# Tuning a minibinder against a CARD domain-containing protein

Our starting design is a helical minibinder of 88 residues, lying against a CARD domain-containing protein from Percomorphaceae. Every structure and binding outcome we discuss is calculated; none is measured.

The target: MTTTFHHSRLFAIRCSFIEGVSAPVLKSLLDKLFEETVMNDSERESADEMQNKRDKARSVIDTVRKKGDAASSKMIKALCDLDHFLCEHLGLICS

The starting design: NLKLRKSILKRIRNYARALIILIKLEEGEEEEEEEEAEEMSEEELVIATKALIKYLKKKKDFSPEAQEFVDIQIKNLEKYLKKLEALQ

Modelled complex:
Amino acid sequence: MTTTFHHSRLFAIRCSFIEGVSAPVLKSLLDKLFEETVMNDSERESADEMQNKRDKARSVIDTVRKKGDAASSKMIKALCDLDHFLCEHLGLICS
Amino acid sequence: NLKLRKSILKRIRNYARALIILIKLEEGEEEEEEEEAEEMSEEELVIATKALIKYLKKKKDFSPEAQEFVDIQIKNLEKYLKKLEALQ
Repeated sequence: MTTTFHHSRLFAIRCSFIEGVSAPVLKSLLDKLFEETVMNDSERESADEMQNKRDKARSVIDTVRKKGDAASSKMIKALCDLDHFLCEHLGLICS
Repeated sequence: NLKLRKSILKRIRNYARALIILIKLEEGEEEEEEEEAEEMSEEELVIATKALIKYLKKKKDFSPEAQEFVDIQIKNLEKYLKKLEALQ
């Protein structure tokens, strides 16, 4: 029980997140991840420069999951705080 | 209606994909870019999904954290399979 696999969960639901996240939620998520130092200023700017929602969502989830379990845990918590329905729909939490 | 049916099938496909990815990770595969696979027909997807659920319910070697995630995906699959059958 000592192993957390939050980054593996993000990878497993990666496509569903990209498809399902709304632009307003994604913007709020990006801000939250920057506030919590999960993403640095360069990474936030790179994601902000993406022209469409799918590319932006892809940038966010790939940046975070590759940083490991602590970063991934913070993203999952932030996402569920911002869009509980999406988190249930992704299977990240029980309904 | 056809639009609802397609939406349910998309949900089933997504949950099944998450489970298949987790199985591959537990087998030691790396987190690499996904490749688009040819889409299964509805009939093939339903059969494969039911087989996947049966296999996973017999599999007993997941870590507790992984098993919790698996159980959630199975619950979602069973929910949406039931919804699909109700449209028949």

Along the binder's first helix, Lys10 pairs with target Glu19, Arg11 and Tyr15 meet target His89, and Ala18, Ile21 and Leu25 cover target Ser8, Phe11 and Ala12. From the following loop, Glu31 reaches target Arg65. On the fourth helix, Glu65 and Phe69 rest on target Phe5, while Ile72 and Gln73 meet the tail around target Gly91.

Each mutant is built on the best binder so far, which we call the template, and compared with it.

## E65V

With E65V, computed binding is essentially unchanged. This fourth-helix position leans on target Phe5 whether it holds glutamate or valine, so its charge seems dispensable. Binder Arg17 and Lys79 pick up hydrogen bonds without apparent benefit, and we keep the starting design.

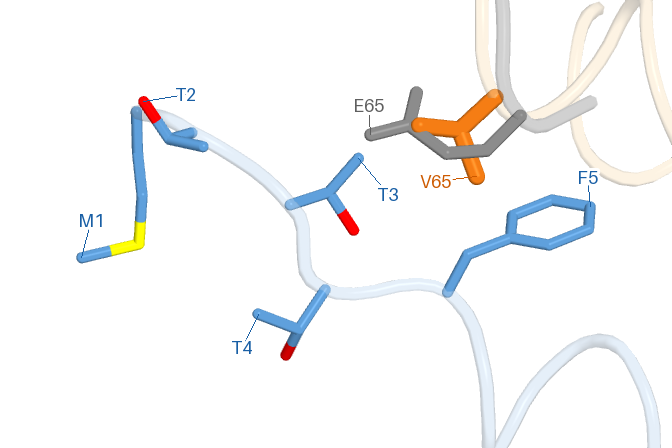
E65V beside target Met1 to Phe5, with the old side chain gray, the new one orange and target residues blue. The close-ups each come from a single predicted structure, whose polar contacts are dashed; the discussion ignores those that don't recur across predictions.

## R11M

R11M is expected to enhance affinity. In the first helix, arginine both hydrogen-bonds to target His89 and packs against it; methionine only packs. A flexible, uncharged chain may cover the ring without the cost of pulling a charge out of water. This mutant becomes the template.

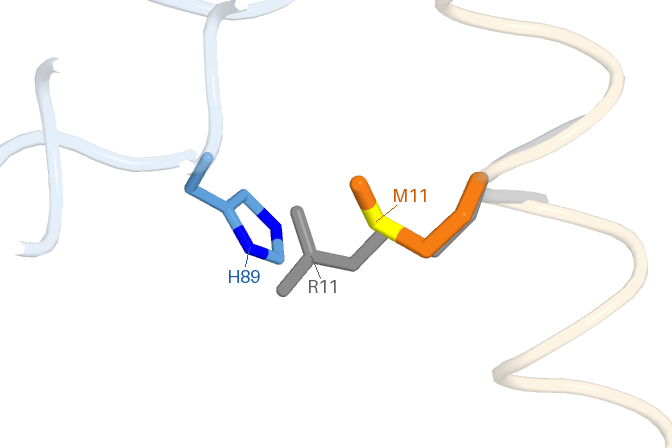
R11M with target His89.

## I20T, L22F and E32K

Together, I20T, L22F and E32K come out ahead in the prediction. First-helix position 20 makes no lasting contact with either residue, and loop position 32 only grazes target Phe11. At position 22, also in the first helix, leucine reaches target Phe5, whereas phenylalanine also spans Ser8 and Arg9, although binder Ala66 and Phe69 give up some packing. The broader ring is a plausible source of the gain, but we cannot separate the mutations. All three carry forward.

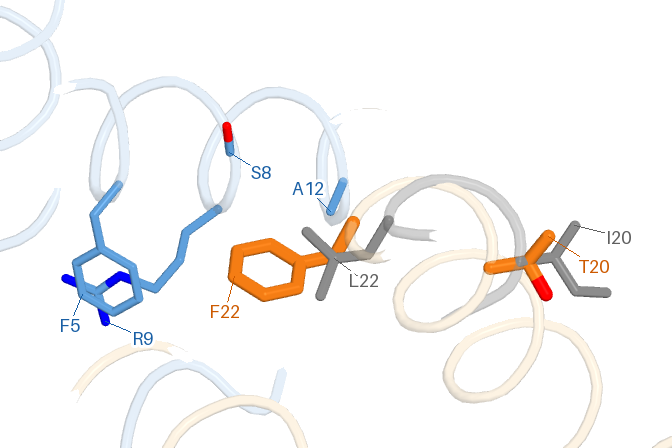
L22F and I20T, with target Phe5, Ser8, Arg9 and Ala12.

## F22W and I72Q

When we combine F22W and I72Q, the modelled interaction gets much weaker. The mutant has no reliable placement on the target, so we cannot read its contacts. Tryptophan may be too large for the site at target Phe5, or glutamine too polar to replace Ile72 against target Gly91, Ile93 and Cys94. The template stays.

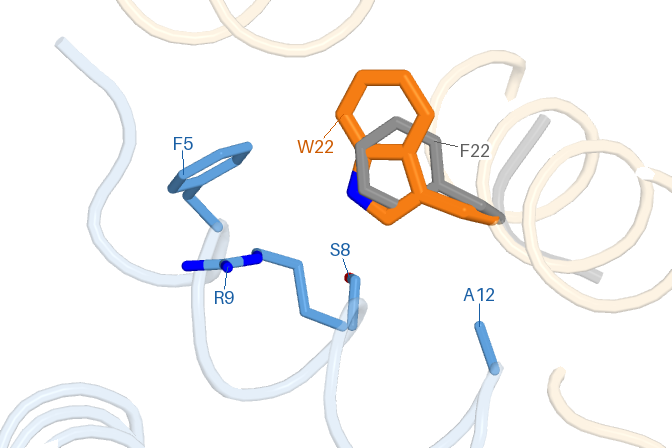
F22W with target Phe5, Ser8, Arg9 and Ala12.

## Y15K

Y15K is expected to reduce affinity sharply. Lysine preserves this first-helix position's hydrogen bond to the backbone of target His89 but loses the packing against that residue, and binder Ile72 slips off target Ile93. We can infer that the ring supplies something the hydrogen bond alone cannot. Tyrosine stays.

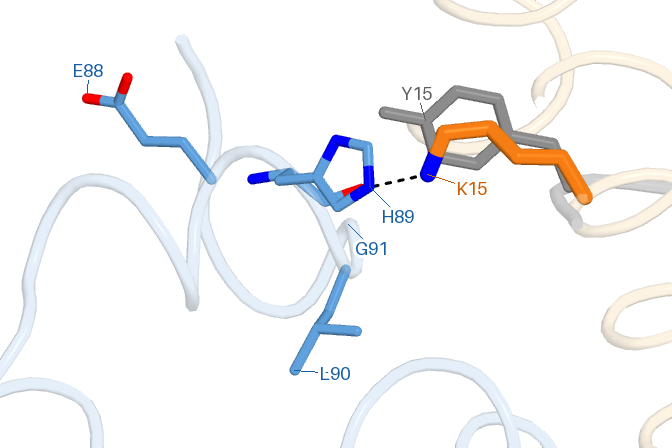
Y15K with target Glu88, His89, Leu90 and Gly91.

## A37F and D71N

Computed binding goes up with A37F and D71N. Neither position, in the second and fourth helices respectively, holds a steady target contact before or after. Elsewhere, binder Arg17 gains a hydrogen bond to target Ser16, and binder Glu31 stops packing on target His7. The contacts offer no clear explanation. Both mutations join the template.

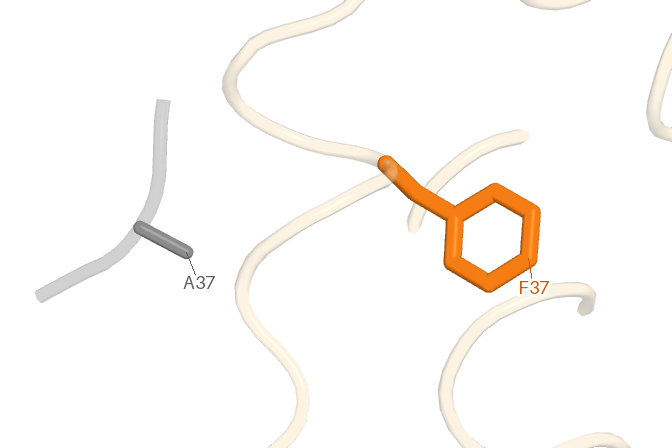
A37F, with the old binder laid onto the new pose and no target residue near enough to draw.

## M11R and I21T

The first-helix pair M11R and I21T comes out behind in the prediction. Arginine recovers its hydrogen bond to target His89, and threonine still sits on target Phe11 and Ala12, as isoleucine does. We have already seen methionine outperform arginine, and threonine brings a hydroxyl to a nonpolar patch, so either could contribute. We keep neither.

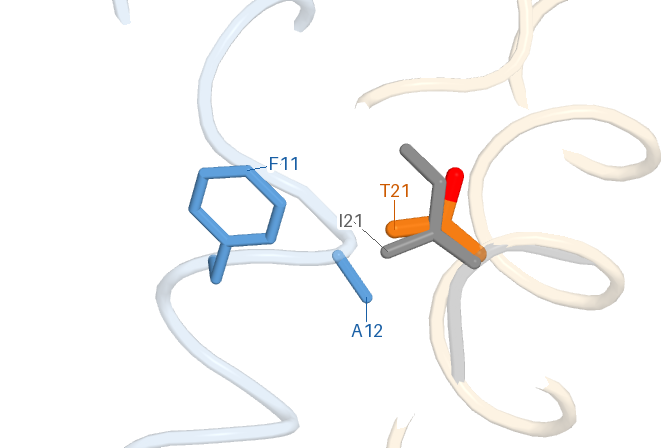
I21T with target Phe11 and Ala12.

## R17I and E33Y

With R17I and E33Y, computed binding goes down steeply. Isoleucine in the first helix cannot make Arg17's hydrogen bond to target Ser16. In the loop, the template's Glu33 forms a salt bridge with target Arg14, which tyrosine trades for packing on target Cys15. Binder Tyr15 and Ile72 also lose packing. The new nonpolar contact seems poor compensation, and the template stands.

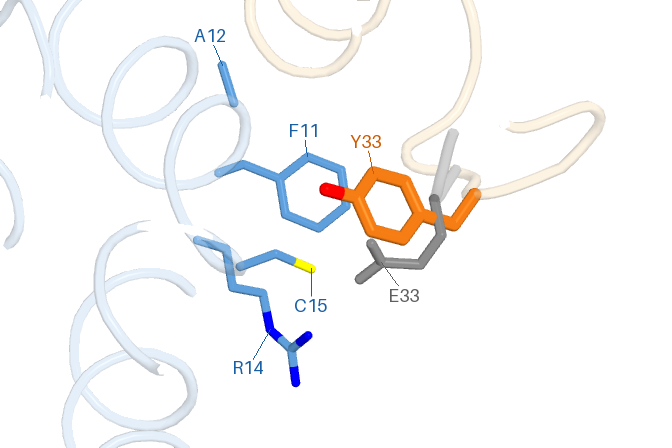
E33Y with target Phe11, Ala12, Arg14 and Cys15.

## I21V, E31L and E33R

I21V, E31L and E33R together weaken the modelled interaction. Valine keeps the first helix's contacts with target Phe11 and Ala12. In the loop, leucine still touches target Phe11 but loses Glu31's hydrogen bond to target His7 and salt bridge to target Arg65. Arg33 finds no steady partner in place of target Arg14. Removing acids beside target arginines is a likely cost, though the mutations are entangled. We discard them.

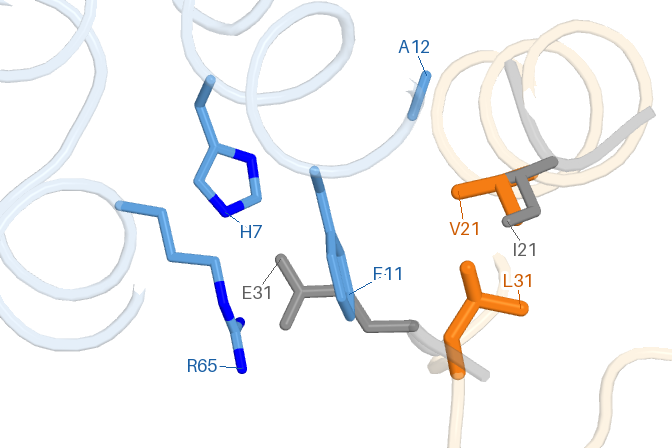
I21V and E31L with target His7, Phe11, Ala12 and Arg65.

## I21L and L25I

Swapping isomers in the first helix, I21L with L25I, is expected to reduce affinity. Position 21 still covers target Phe11 and Ala12, and position 25 still covers target Ser8 and Phe11. Binder Glu26 even adds a hydrogen bond to that serine. The contacts do not explain the decline, although branching may affect the fit. The template is retained.

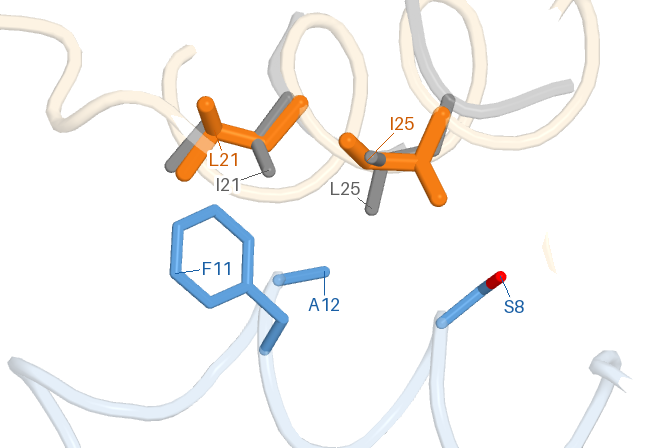
I21L and L25I with target Ser8, Phe11 and Ala12.

## L25E and E31Q

L25E with E31Q comes out far behind in the prediction. On the first helix, glutamate keeps Leu25's contact with target Ser8 and hydrogen-bonds to target His7, but leaves target Phe11. In the loop, glutamine stays on that ring while losing Glu31's links to target His7 and Arg65. Losing both nonpolar cover and a charge pair probably hurts, and neither mutation is kept.

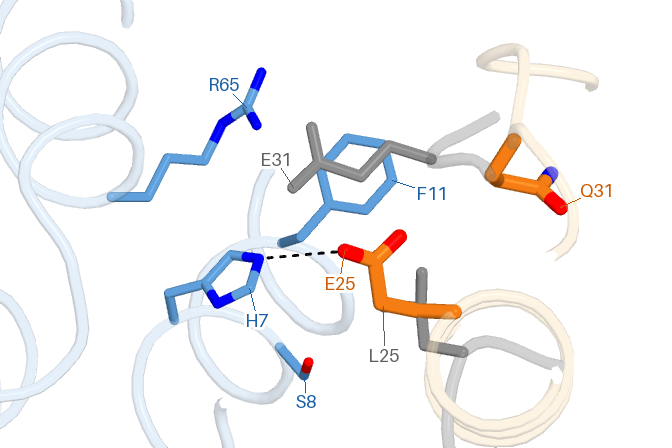
L25E and E31Q with target His7, Ser8, Phe11 and Arg65.

## M11Q and I72K

The modelled interaction gets weaker with M11Q and I72K. Glutamine replaces the first-helix methionine's packing on target His89 with a hydrogen bond. On the fourth helix, lysine retains target Gly91 but lets go of Ile93 and Cys94. Binder Tyr15 also stops packing on the histidine. This region appears to prefer nonpolar side chains, so far as a double mutant can tell us. The template remains.

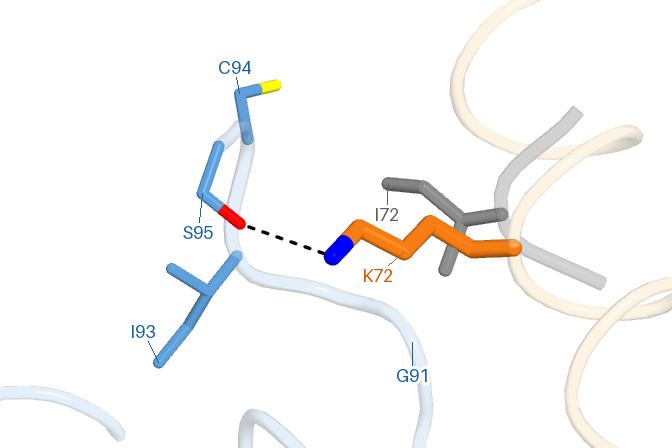
I72K with target Gly91, Ile93, Cys94 and Ser95.

## E31R

On its own, E31R lowers computed binding. The loop arginine merely brushes target Phe11, and the bonds to target His7 and Arg65 disappear. Binder Glu33 now pairs with that target arginine but comes close to the like-charged target Asp62. This suggests that an acid is best placed at position 31, and we keep it there.

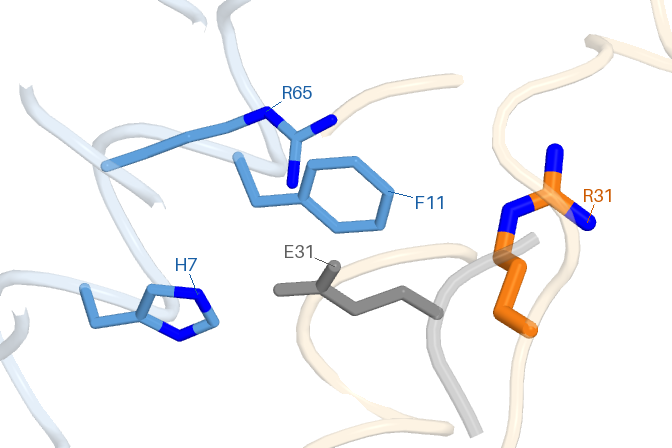
E31R with target His7, Phe11 and Arg65.

## N14Q

N14Q comes out level in the prediction. The first-helix asparagine only skims target Ser16 and Glu19, while the longer glutamine packs on the serine and hydrogen-bonds to the backbone of target His89. Extra contacts need not improve a design, and the template keeps asparagine.

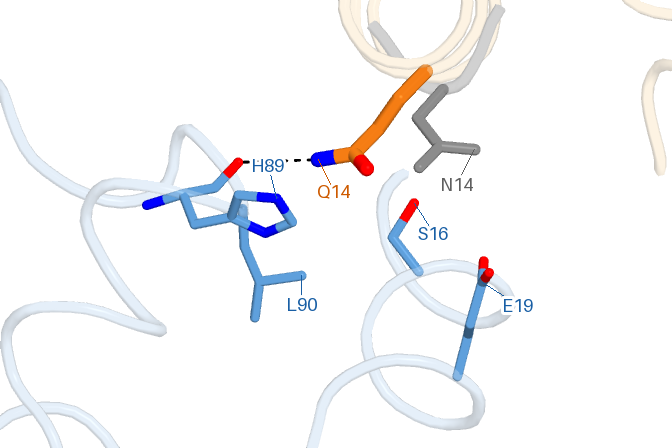
N14Q with target Ser16, Glu19, His89 and Leu90.

## Y15Q, E33Q and I72F

Combining Y15Q, E33Q and I72F is expected to reduce affinity greatly. First-helix Gln15 hydrogen-bonds to the backbone of target Glu88 and His89, but packs on target Gly91 instead of the histidine. Loop Gln33 loses the salt bridge to target Arg14, and fourth-helix Phe72 holds target Ile93 and Cys94 but not Gly91. Binder Lys10 also parts from target Glu19. The result echoes Y15K, without isolating the tyrosine. We keep the template.

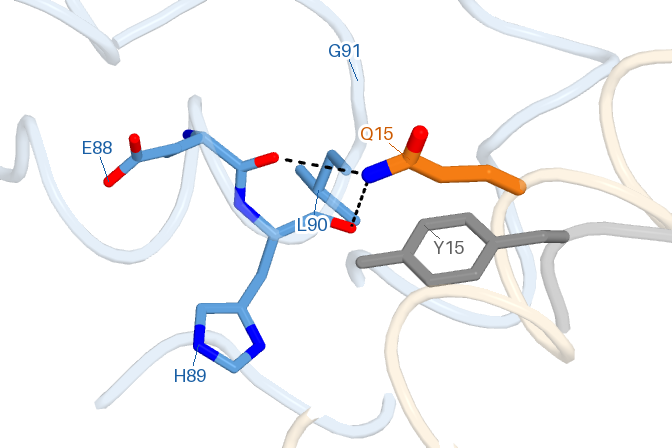
Y15Q with target Glu88, His89, Leu90 and Gly91.

## M11F

Computed binding goes down with M11F. Phenylalanine packs on target His89 from the first helix just as methionine does, and binder Tyr15 gains a hydrogen bond there. Nothing in these contacts accounts for the loss; perhaps the rigid ring fits less comfortably. Methionine stays.

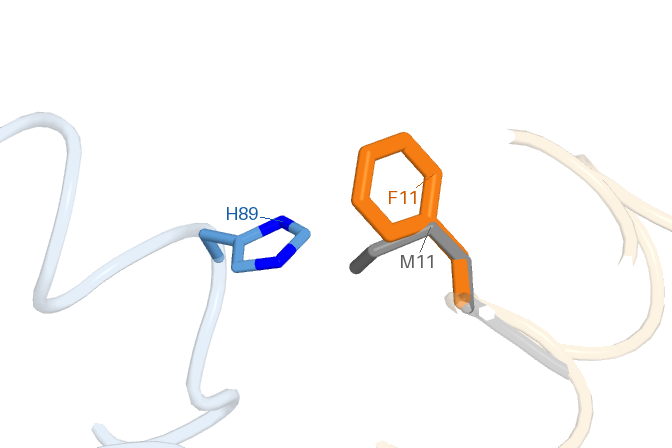
M11F with target His89.

## E33P

E33P comes out behind in the prediction. Proline gives up the loop's salt bridge to target Arg14 and makes no stable contact in return. The missing charge is a likely cause, consistent with the other replacements here, though proline also constrains the backbone. We retain glutamate.

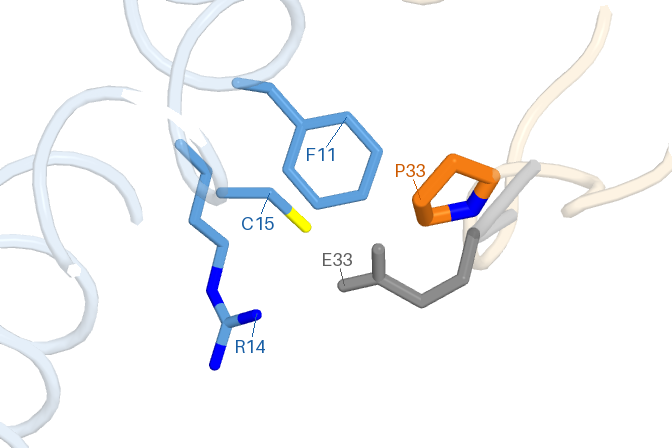
E33P with target Phe11, Arg14 and Cys15.

## What this target wants from a binder

Our best design carries R11M, I20T, L22F, E32K, A37F and D71N. It comes out far ahead of the start in the prediction, with a confidently modelled interface.

Its sequence: NLKLRKSILKMIRNYARALTIFIKLEEGEEEKEEEEFEEMSEEELVIATKALIKYLKKKKDFSPEAQEFVNIQIKNLEKYLKKLEALQ

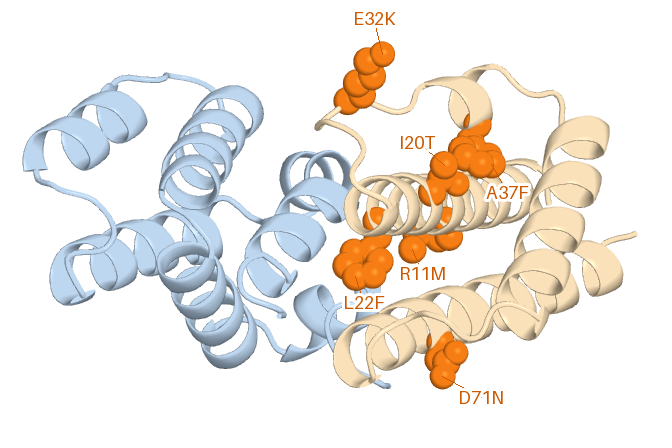
The whole final complex, with the target pale blue, the binder pale orange and side chains that differ from the start as orange spheres.

Around target His89, the predictions favor close packing by the binder's flexible Met11 and aromatic Tyr15. Arginine or phenylalanine at position 11, and lysine at position 15, fare worse despite keeping contact.

On the target face from Phe5 to Ala12, they favor nonpolar cover from binder Ile21, Phe22 and Leu25, alongside Ala18 and Phe69. Against the target's tail, they favor binder Ile72. The evidence for these positions comes from combined mutations, but it cautions against polar replacements, added bulk at position 22 and even isomer swaps.

In the binder's loop, the predictions favor acids, with Glu31 facing target Arg65 and Glu33 facing target Arg14. Binder Lys10, Arg17 and Gln73 supply further polar links, while positions 14 and 65 tolerate the substitutions tried. The changes to avoid, in these models, are those that remove the loop's acids or trade nonpolar packing for a hydrogen bond.